# Substitutions in a nanobody against a Hyphomicrobiales nucleotidyl transferase domain protein

The target was a polymerase nucleotidyl transferase domain-containing protein from Hyphomicrobiales.

Target sequence: MRPSAALRARMGAVRAVIARYPVQNPRIFGSASRGDDLDGSDLDLLVDPMETTTLFDLAGLKLELEALLGVAVDIATPLALRSGIDRAIADDLRPL

Starting nanobody (VHH), numbered sequentially along the chain: QVQLVESGGGLVQAGGSLRLSCAASGIIFDAFSFAWYRQDPGKQRALVARILMGGSAYYDDSVKGRFTISRDNAKNTVHLQMNSLKPEDTAVYYCNAIEVLTGTQYWGQGTQVTVSS

Predicted structure:
Amino acid sequence: MRPSAALRARMGAVRAVIARYPVQNPRIFGSASRGDDLDGSDLDLLVDPMETTTLFDLAGLKLELEALLGVAVDIATPLALRSGIDRAIADDLRPL
Amino acid sequence: QVQLVESGGGLVQAGGSLRLSCAASGIIFDAFSFAWYRQDPGKQRALVARILMGGSAYYDDSVKGRFTISRDNAKNTVHLQMNSLKPEDTAVYYCNAIEVLTGTQYWGQGTQVTVSS
């Protein structure tokens, strides 16, 4: 299944999962946001970490969303993109 | 002590290939986003490719279809496979690492790539 289709079918459950983690402002980017994703594409999710967020929180969120959606999920943060966010990523951002 | 060590640069004819490697030490590798930048003499470093902590790759338009960034978390290495090289690809290539939770950046020393016509 394409990540965009999986997300559309389970949007409420995705939001509920994200709400249990110490992150804010979830939005997607990349092919799933544009709707040109293929089977086997990743779902690229951008979140704002909180002061209390750990790497285990990000890993746990990734694994739980992968189990829910049946697609690969990649977690990004604005700080990890700051020095090189290309225009295409910025144009693709879509709030969940 | 954090170190990023690039290797694999050199002299190659146009149309050829090179594979750059970046060996990372002193970090929790999985917690980082990585990128390759390149710098022409007298110019600012320009983003070539980025790889997110989960493996998603993004490319500058000038290298799409020719270059592939990858990461091997088991070996703490990042690679840039550079195919169909052009003289315009001649530059010093730098490995960049950004810690995803803090935004702290590290840079390698660079490796020279020279593409002759």

All structures and changes in binding described here were predicted by computation, and none was measured in the lab.

## L101→Q

With L101→Q applied, binding to the target was predicted to be greatly reduced. In the starting design, this CDR3 leucine lay against target P49, T53, T54, L55 and L58. With glutamine, the nanobody could not be placed reliably on the target. A polar amide probably made a poor replacement for a hydrocarbon side chain among proline and leucines. The starting design remained the parent, the design on which the next candidate was built.

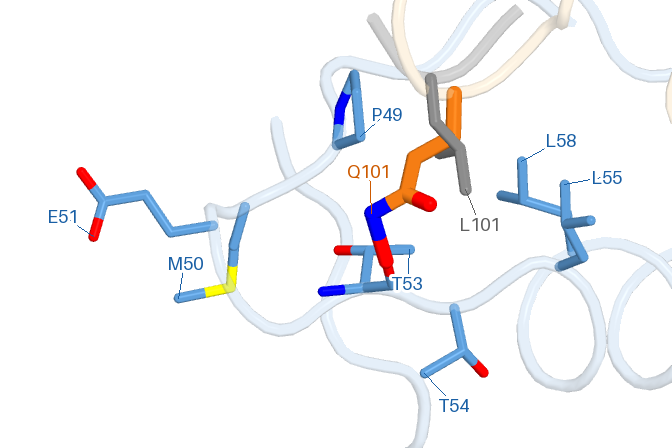
L101→Q near target P49, T53, T54, L55 and L58, with the old side chain in gray, the new one in orange and target residues in blue. Throughout, dashed lines are the polar contacts of just the one model drawn; a bond that most other predictions lack is treated as absent in the text.

## S33→T

The predicted verdict on S33→T was improved binding. Serine at this CDR1 position had only grazed target A80, whereas threonine packed against it. Threonine keeps the hydroxyl and adds a methyl group, which plausibly closed a small gap beside the alanine. This candidate became the parent.

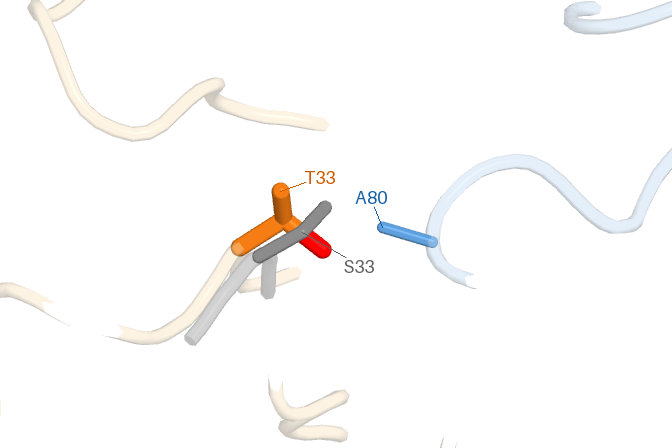
S33→T beside target A80.

## L52→G

With L52→G, the modelled association with the target deteriorated sharply. The CDR2 leucine had rested on target F29 and D74, but glycine kept only a faint contact with D74. Binder T33 also lost its packing on target A80. Removing the side chain likely left a hollow in the interface and may have loosened the loop. The leucine was retained.

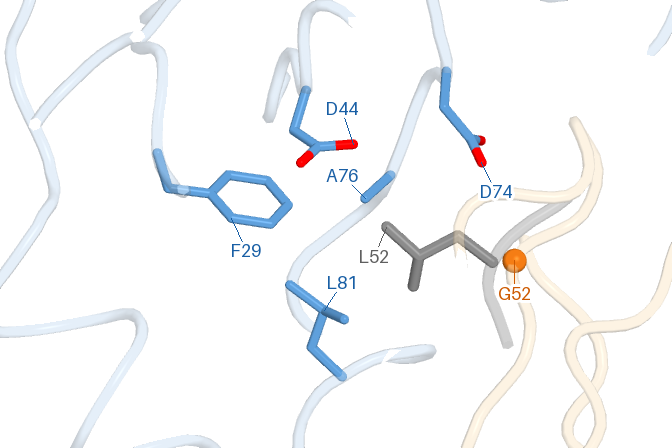
L52→G with target F29, D44, D74, A76 and L81.

## G103→V

G103→V was a large regression from the parent in predicted binding. The CDR3 glycine had made only marginal contact with target L79, and the valine candidate had no dependable binding mode. So light a contact does not explain the loss, although a branched side chain may have crowded the site or disturbed the shape of the loop. The substitution was dropped.

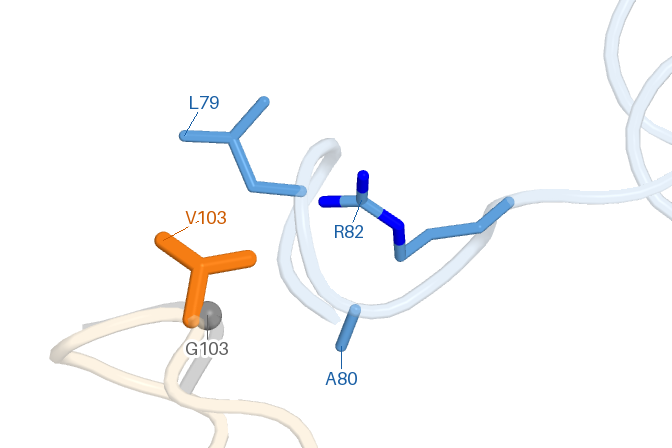
G103→V near target L79, A80 and R82.

## I28→V

With I28→V applied, predicted binding was roughly maintained. Neither residue at this CDR1 position made persistent contact with the target, so shortening one branched hydrophobic side chain to another presumably mattered little to the interface. The parent kept I28.

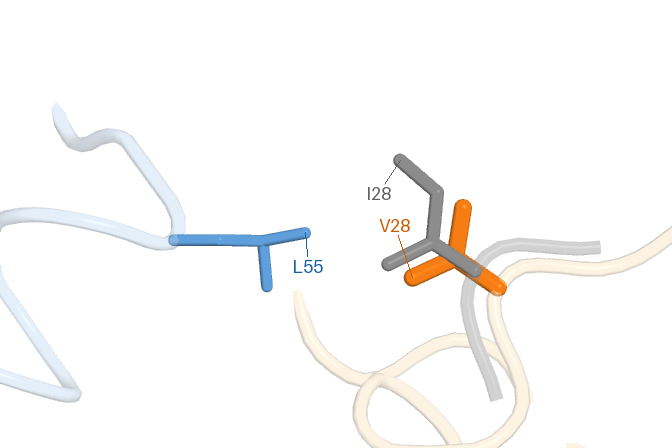
I28→V shown with target L55.

## I98→F

For I98→F, the computed verdict was much weaker binding. The CDR3 isoleucine had packed against target A80, and with phenylalanine no trustworthy complex emerged. Both side chains are hydrophobic, which points to size or shape: a rigid aromatic ring may not have fitted the space. The parent was unchanged.

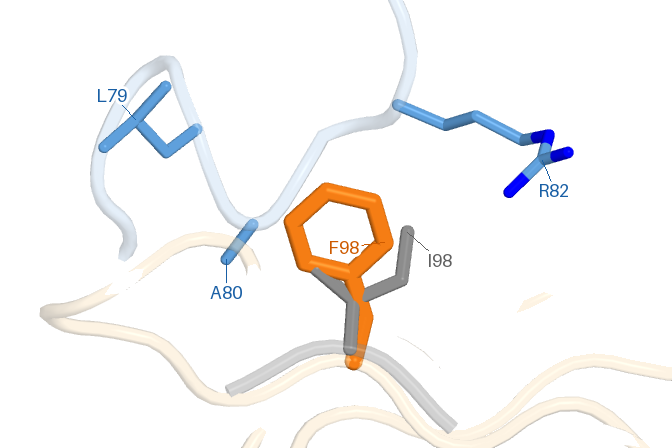
I98→F beside target L79, A80 and R82.

## S56→F

With S56→F, the association with the target was predicted to deteriorate severely. This CDR2 serine had hydrogen-bonded to target D42, D44 and D74, and it also met D74 through packing and a backbone hydrogen bond. The phenylalanine candidate's position on the target was uncertain. A small hydroxyl suits a cluster of carboxylates, whereas a bulky nonpolar ring cannot donate the same bonds and probably crowded them. S56 stayed.

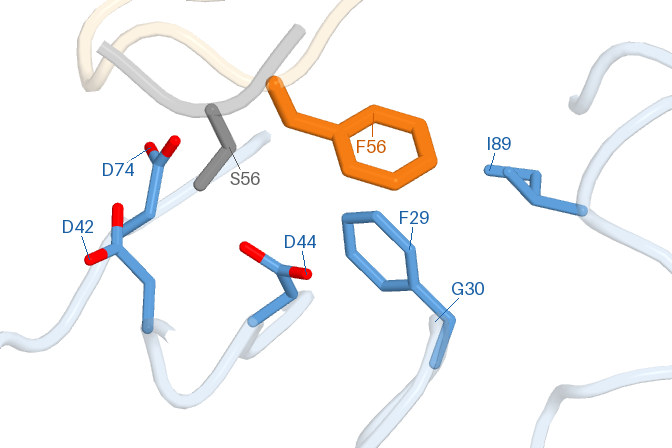
S56→F with target F29, D42, D44 and D74.

## Y59→M

Y59→M brought essentially no change from the parent in predicted binding. The CDR2 tyrosine had just brushed target I85, and methionine made no lasting contact. Packing between binder T33 and target A80 also disappeared, without an evident cost. Position 59 appeared peripheral, and the substitution was not carried forward.

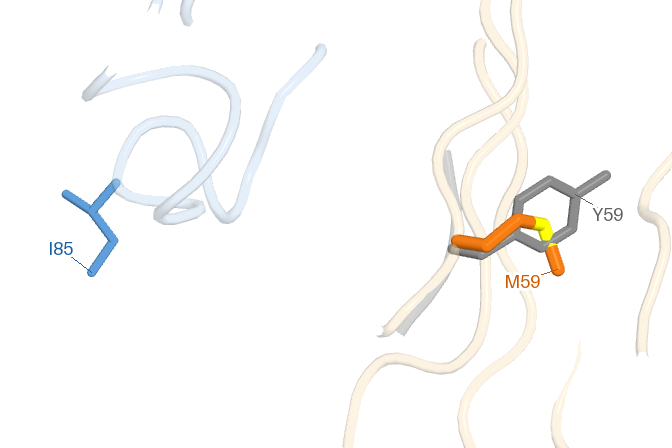
Y59→M near target I85.

## G54→E

With G54→E applied, computed binding was strongly reduced. The CDR2 glycine had formed a backbone hydrogen bond to target D74. Glutamate kept that bond, packed against target K62 and D74, and formed a salt bridge with K62, while binder V100 gained packing on target T77.

These apparently favorable contacts do not account for the result. One possibility is that the turn needed a backbone conformation that glycine adopts more easily. The parent kept G54.

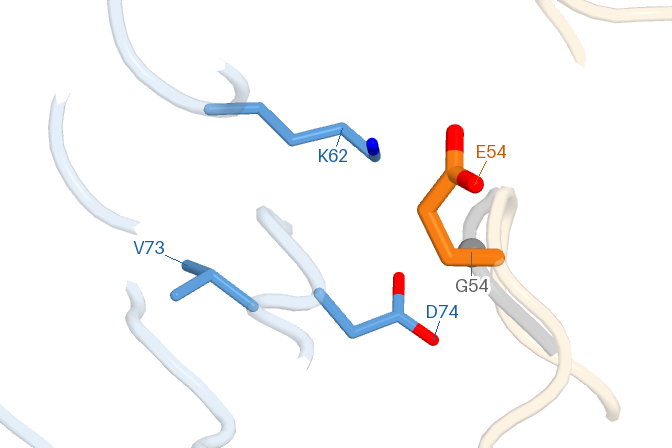
G54→E with target K62, V73 and D74.

## R50→F + I98→V + E99→N

The predicted verdict on R50→F + I98→V + E99→N was greatly improved binding. In the parent, R50 in CDR2 had formed a salt bridge with target D86. Phenylalanine instead nestled against target L81, R82, I85 and I89, a largely hydrophobic surface suited to an aromatic ring.

In CDR3, the smaller V98 kept the contact with target A80 and added one with R82. N99 only skimmed target A80, while the glutamate it replaced had made no stable contact. Target R82 also gained side-chain and backbone hydrogen bonds from binder T33, along with packing from binder A35.

Removing a positive charge and trimming position 98 may have let target R82 settle against the nanobody, but no single substitution could be given the credit. All three passed into the new parent, alongside T33.

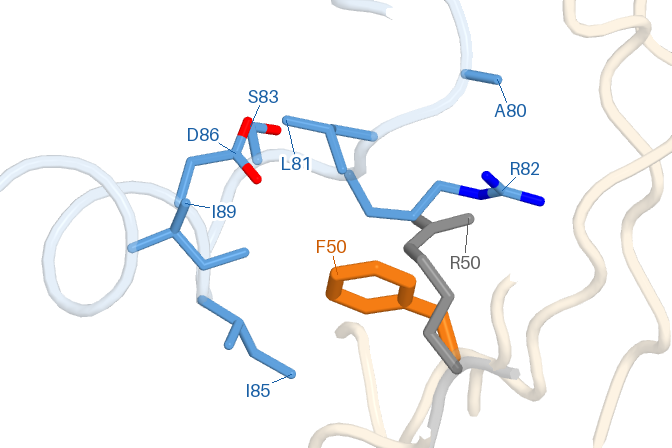
R50→F with target L81, R82, I85, D86 and I89.

## F34→M + S56→G + Y59→F

With F34→M + S56→G + Y59→F, the modelled association deteriorated greatly. G56 kept the backbone hydrogen bond to target D74 but lost the serine's side-chain bonds to target D42, D44 and D74. Binder positions 34, in CDR1, and 59 gave up glancing contacts with target R82 and I85, respectively. Binder T33 lost its hold on target A80 and its backbone bond to R82.

The missing serine hydroxyl was a plausible cause, though its effect was not separated from the others. None of the substitutions was kept.

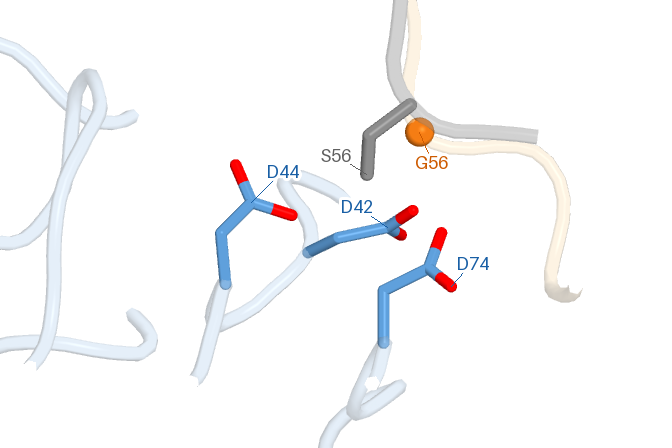
S56→G beside target D42, D44 and D74.

## L52→N

L52→N was an improvement on the parent in predicted binding. Leucine had packed against target F29, D44, D74 and A76. Asparagine still lay against D74 and A76, and it added hydrogen bonds to D74 and to the backbone of target I75.

An amide of about leucine's size probably suited this partly polar site better. That seemed to outweigh the packing lost elsewhere, between binder F50, S56 and Y58 and target I89, D74 and G30, respectively. This candidate became the parent.

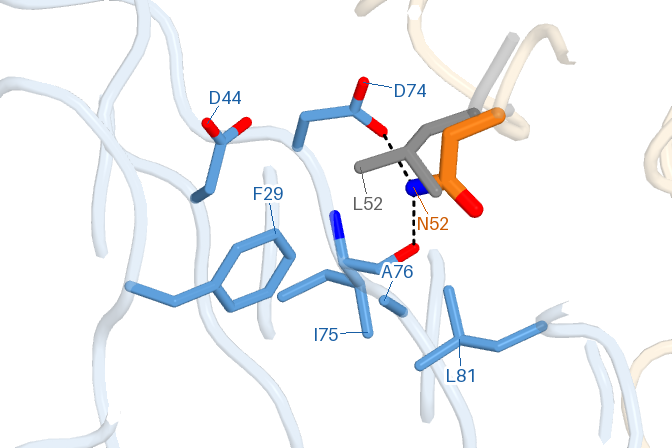
L52→N with target F29, D44, D74, I75 and A76.

## F50→D + G55→A + A97→I

With F50→D + G55→A + A97→I applied, binding was expected to be much reduced. D50 formed a salt bridge with target R82 and still touched I85, but the ring's packing on target L81 and R82 was gone. A55, in CDR2, lost the glycine's backbone hydrogen bond to target D74. Position 97, in CDR3, had little contact with target R82 either way. Binder T33 also let go of target A80, and binder N52 lost its hydrogen bond to target D74.

The new charge pair apparently could not offset these scattered losses, though each substitution's share was unknown. The parent stood.

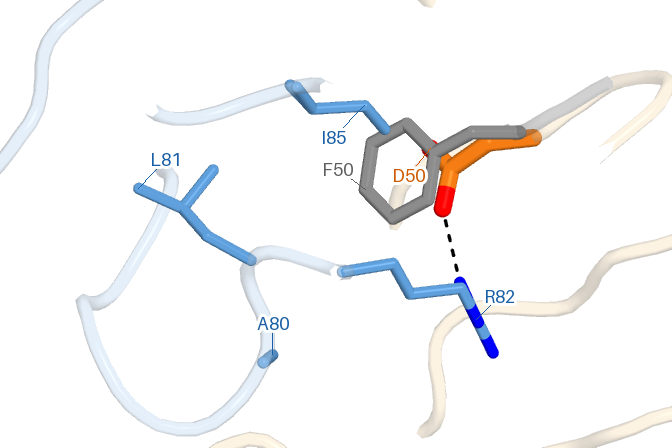
F50→D near target A80, L81, R82 and I85.

## T33→Y + S56→H + V98→D

For T33→Y + S56→H + V98→D, the computed verdict was far worse binding. T33 had hydrogen-bonded to target R82 and the A80 backbone, S56 had bonded to the target's aspartate cluster, and V98 had packed against target A80 and R82. No reliable arrangement of the complex remained from which to read new contacts. Tyrosine and histidine may have been too large, and aspartate put a charge where a nonpolar side chain had fitted. Any of these could have contributed, and all were discarded.

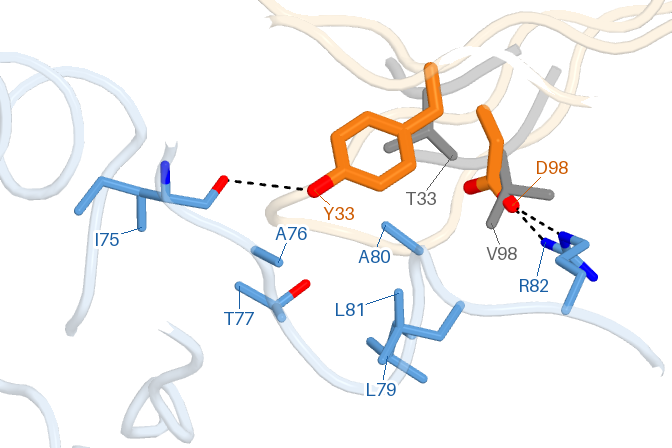
T33→Y + V98→D with target T77, L79, A80, L81 and R82.

## N52→V

With N52→V, the predicted association deteriorated steeply. Asparagine had hydrogen-bonded to target D74 and the I75 backbone, and the valine candidate lacked a well-defined placement. Valine's side chain cannot form those bonds, but neither could the earlier leucine, which had supported a defined interface. Shape therefore probably mattered too, since valine is shorter and branches closer to the backbone. N52 was retained.

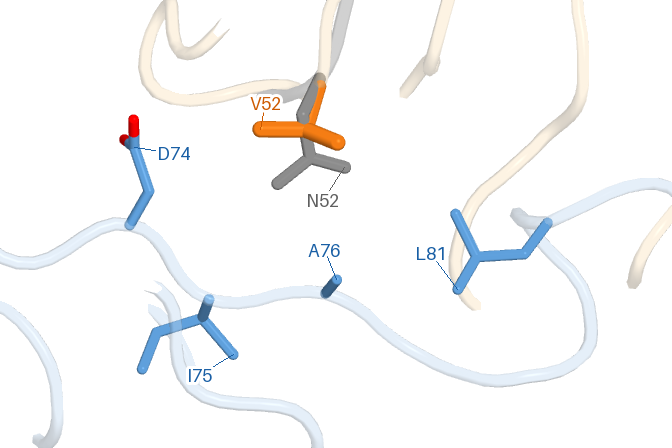
N52→V beside target D74, I75, A76 and L81.

## F50→L

F50→L was a major regression from the parent in modelled binding. Leucine still packed against target L81 and R82 but no longer against I85. Binder A35 and L47 lost their packing on target R82, although binder L101 gained a contact with target L58. Hydrophobicity alone seemed insufficient, and the broad ring may have both spanned the patch and helped position R82. The parent kept F50.

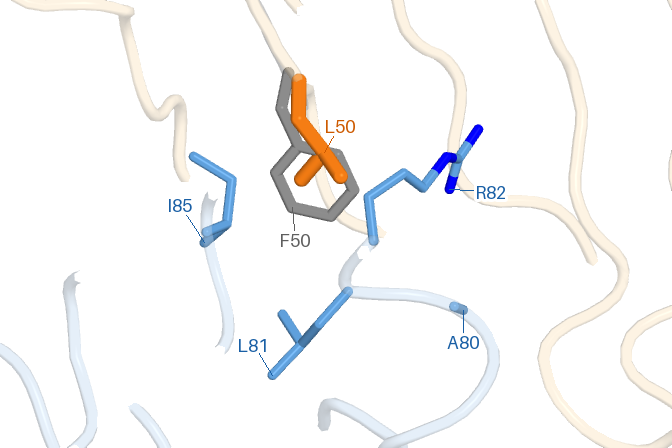
F50→L with target A80, L81, R82 and I85.

## G55→D

With G55→D applied, binding was predicted to stay about the same. Aspartate preserved the backbone hydrogen bond to target D74 while bringing a negative charge close to target D42. That bond, which had been lost in the candidate carrying A55, may have mattered more than the nearby like charge. The substitution was not adopted.

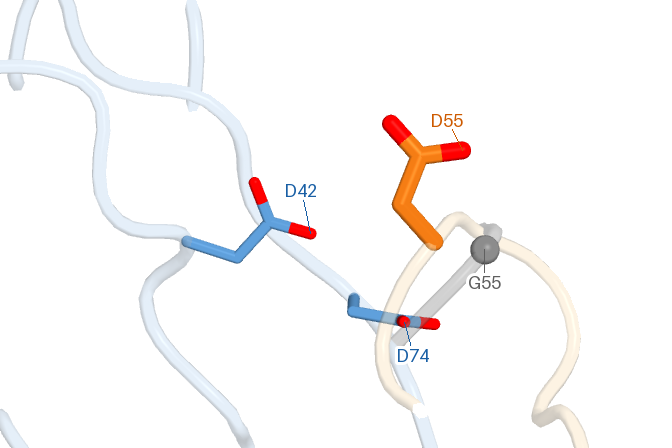
G55→D near target D42 and D74.

## S33→T + R50→F + L52→N + I98→V + E99→N

The best design overall carried these five substitutions. It was predicted to bind far better than the starting nanobody, and its interface was modelled with confidence.

Final sequence: QVQLVESGGGLVQAGGSLRLSCAASGIIFDAFTFAWYRQDPGKQRALVAFINMGGSAYYDDSVKGRFTISRDNAKNTVHLQMNSLKPEDTAVYYCNAVNVLTGTQYWGQGTQVTVSS

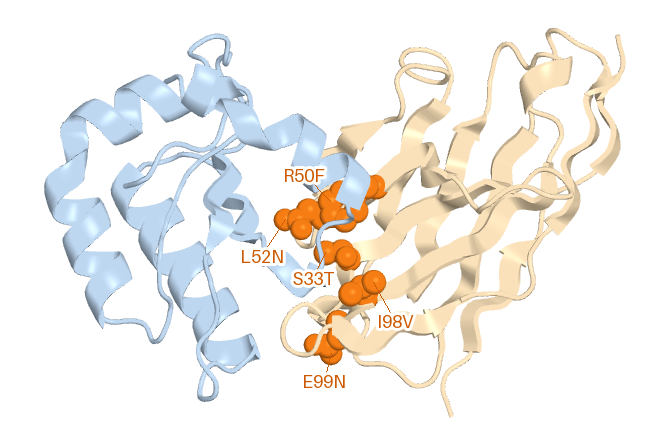
The whole final complex, with the target in pale blue, the binder in pale orange and the side chains that differ from the start as orange spheres.

## What the predictions favored against this target

At the acidic patch of target D42, D44 and D74, the predictions favored compact hydrogen-bond donors in CDR2: serine at 56 and asparagine at 52. The backbones of binder G54 and G55 also bonded to target D74, while binder Y58 bonded to target D44 and packed against F29 and I85.

Along target A80 to I85, they favored an aromatic ring at binder position 50 and threonine at 33, with a modest aliphatic side chain such as valine at 98. These residues surrounded target R82 together with binder A35, Y37, L47 and N96. Further along CDR3, V100 held target T77 and A80, and leucine was preferred to glutamine at 101, facing target P49 and T53 to L55.

The predictions argued against bulky rings at binder positions 56 and 98, glycine or valine at 52, and loss of the ring at 50. They also disfavored glutamate at 54 and valine at 103 in place of glycine. Close fit and well-placed hydrogen bonds appeared to count for more than added charge pairs, as both candidates that gained a salt bridge were predicted to bind much worse.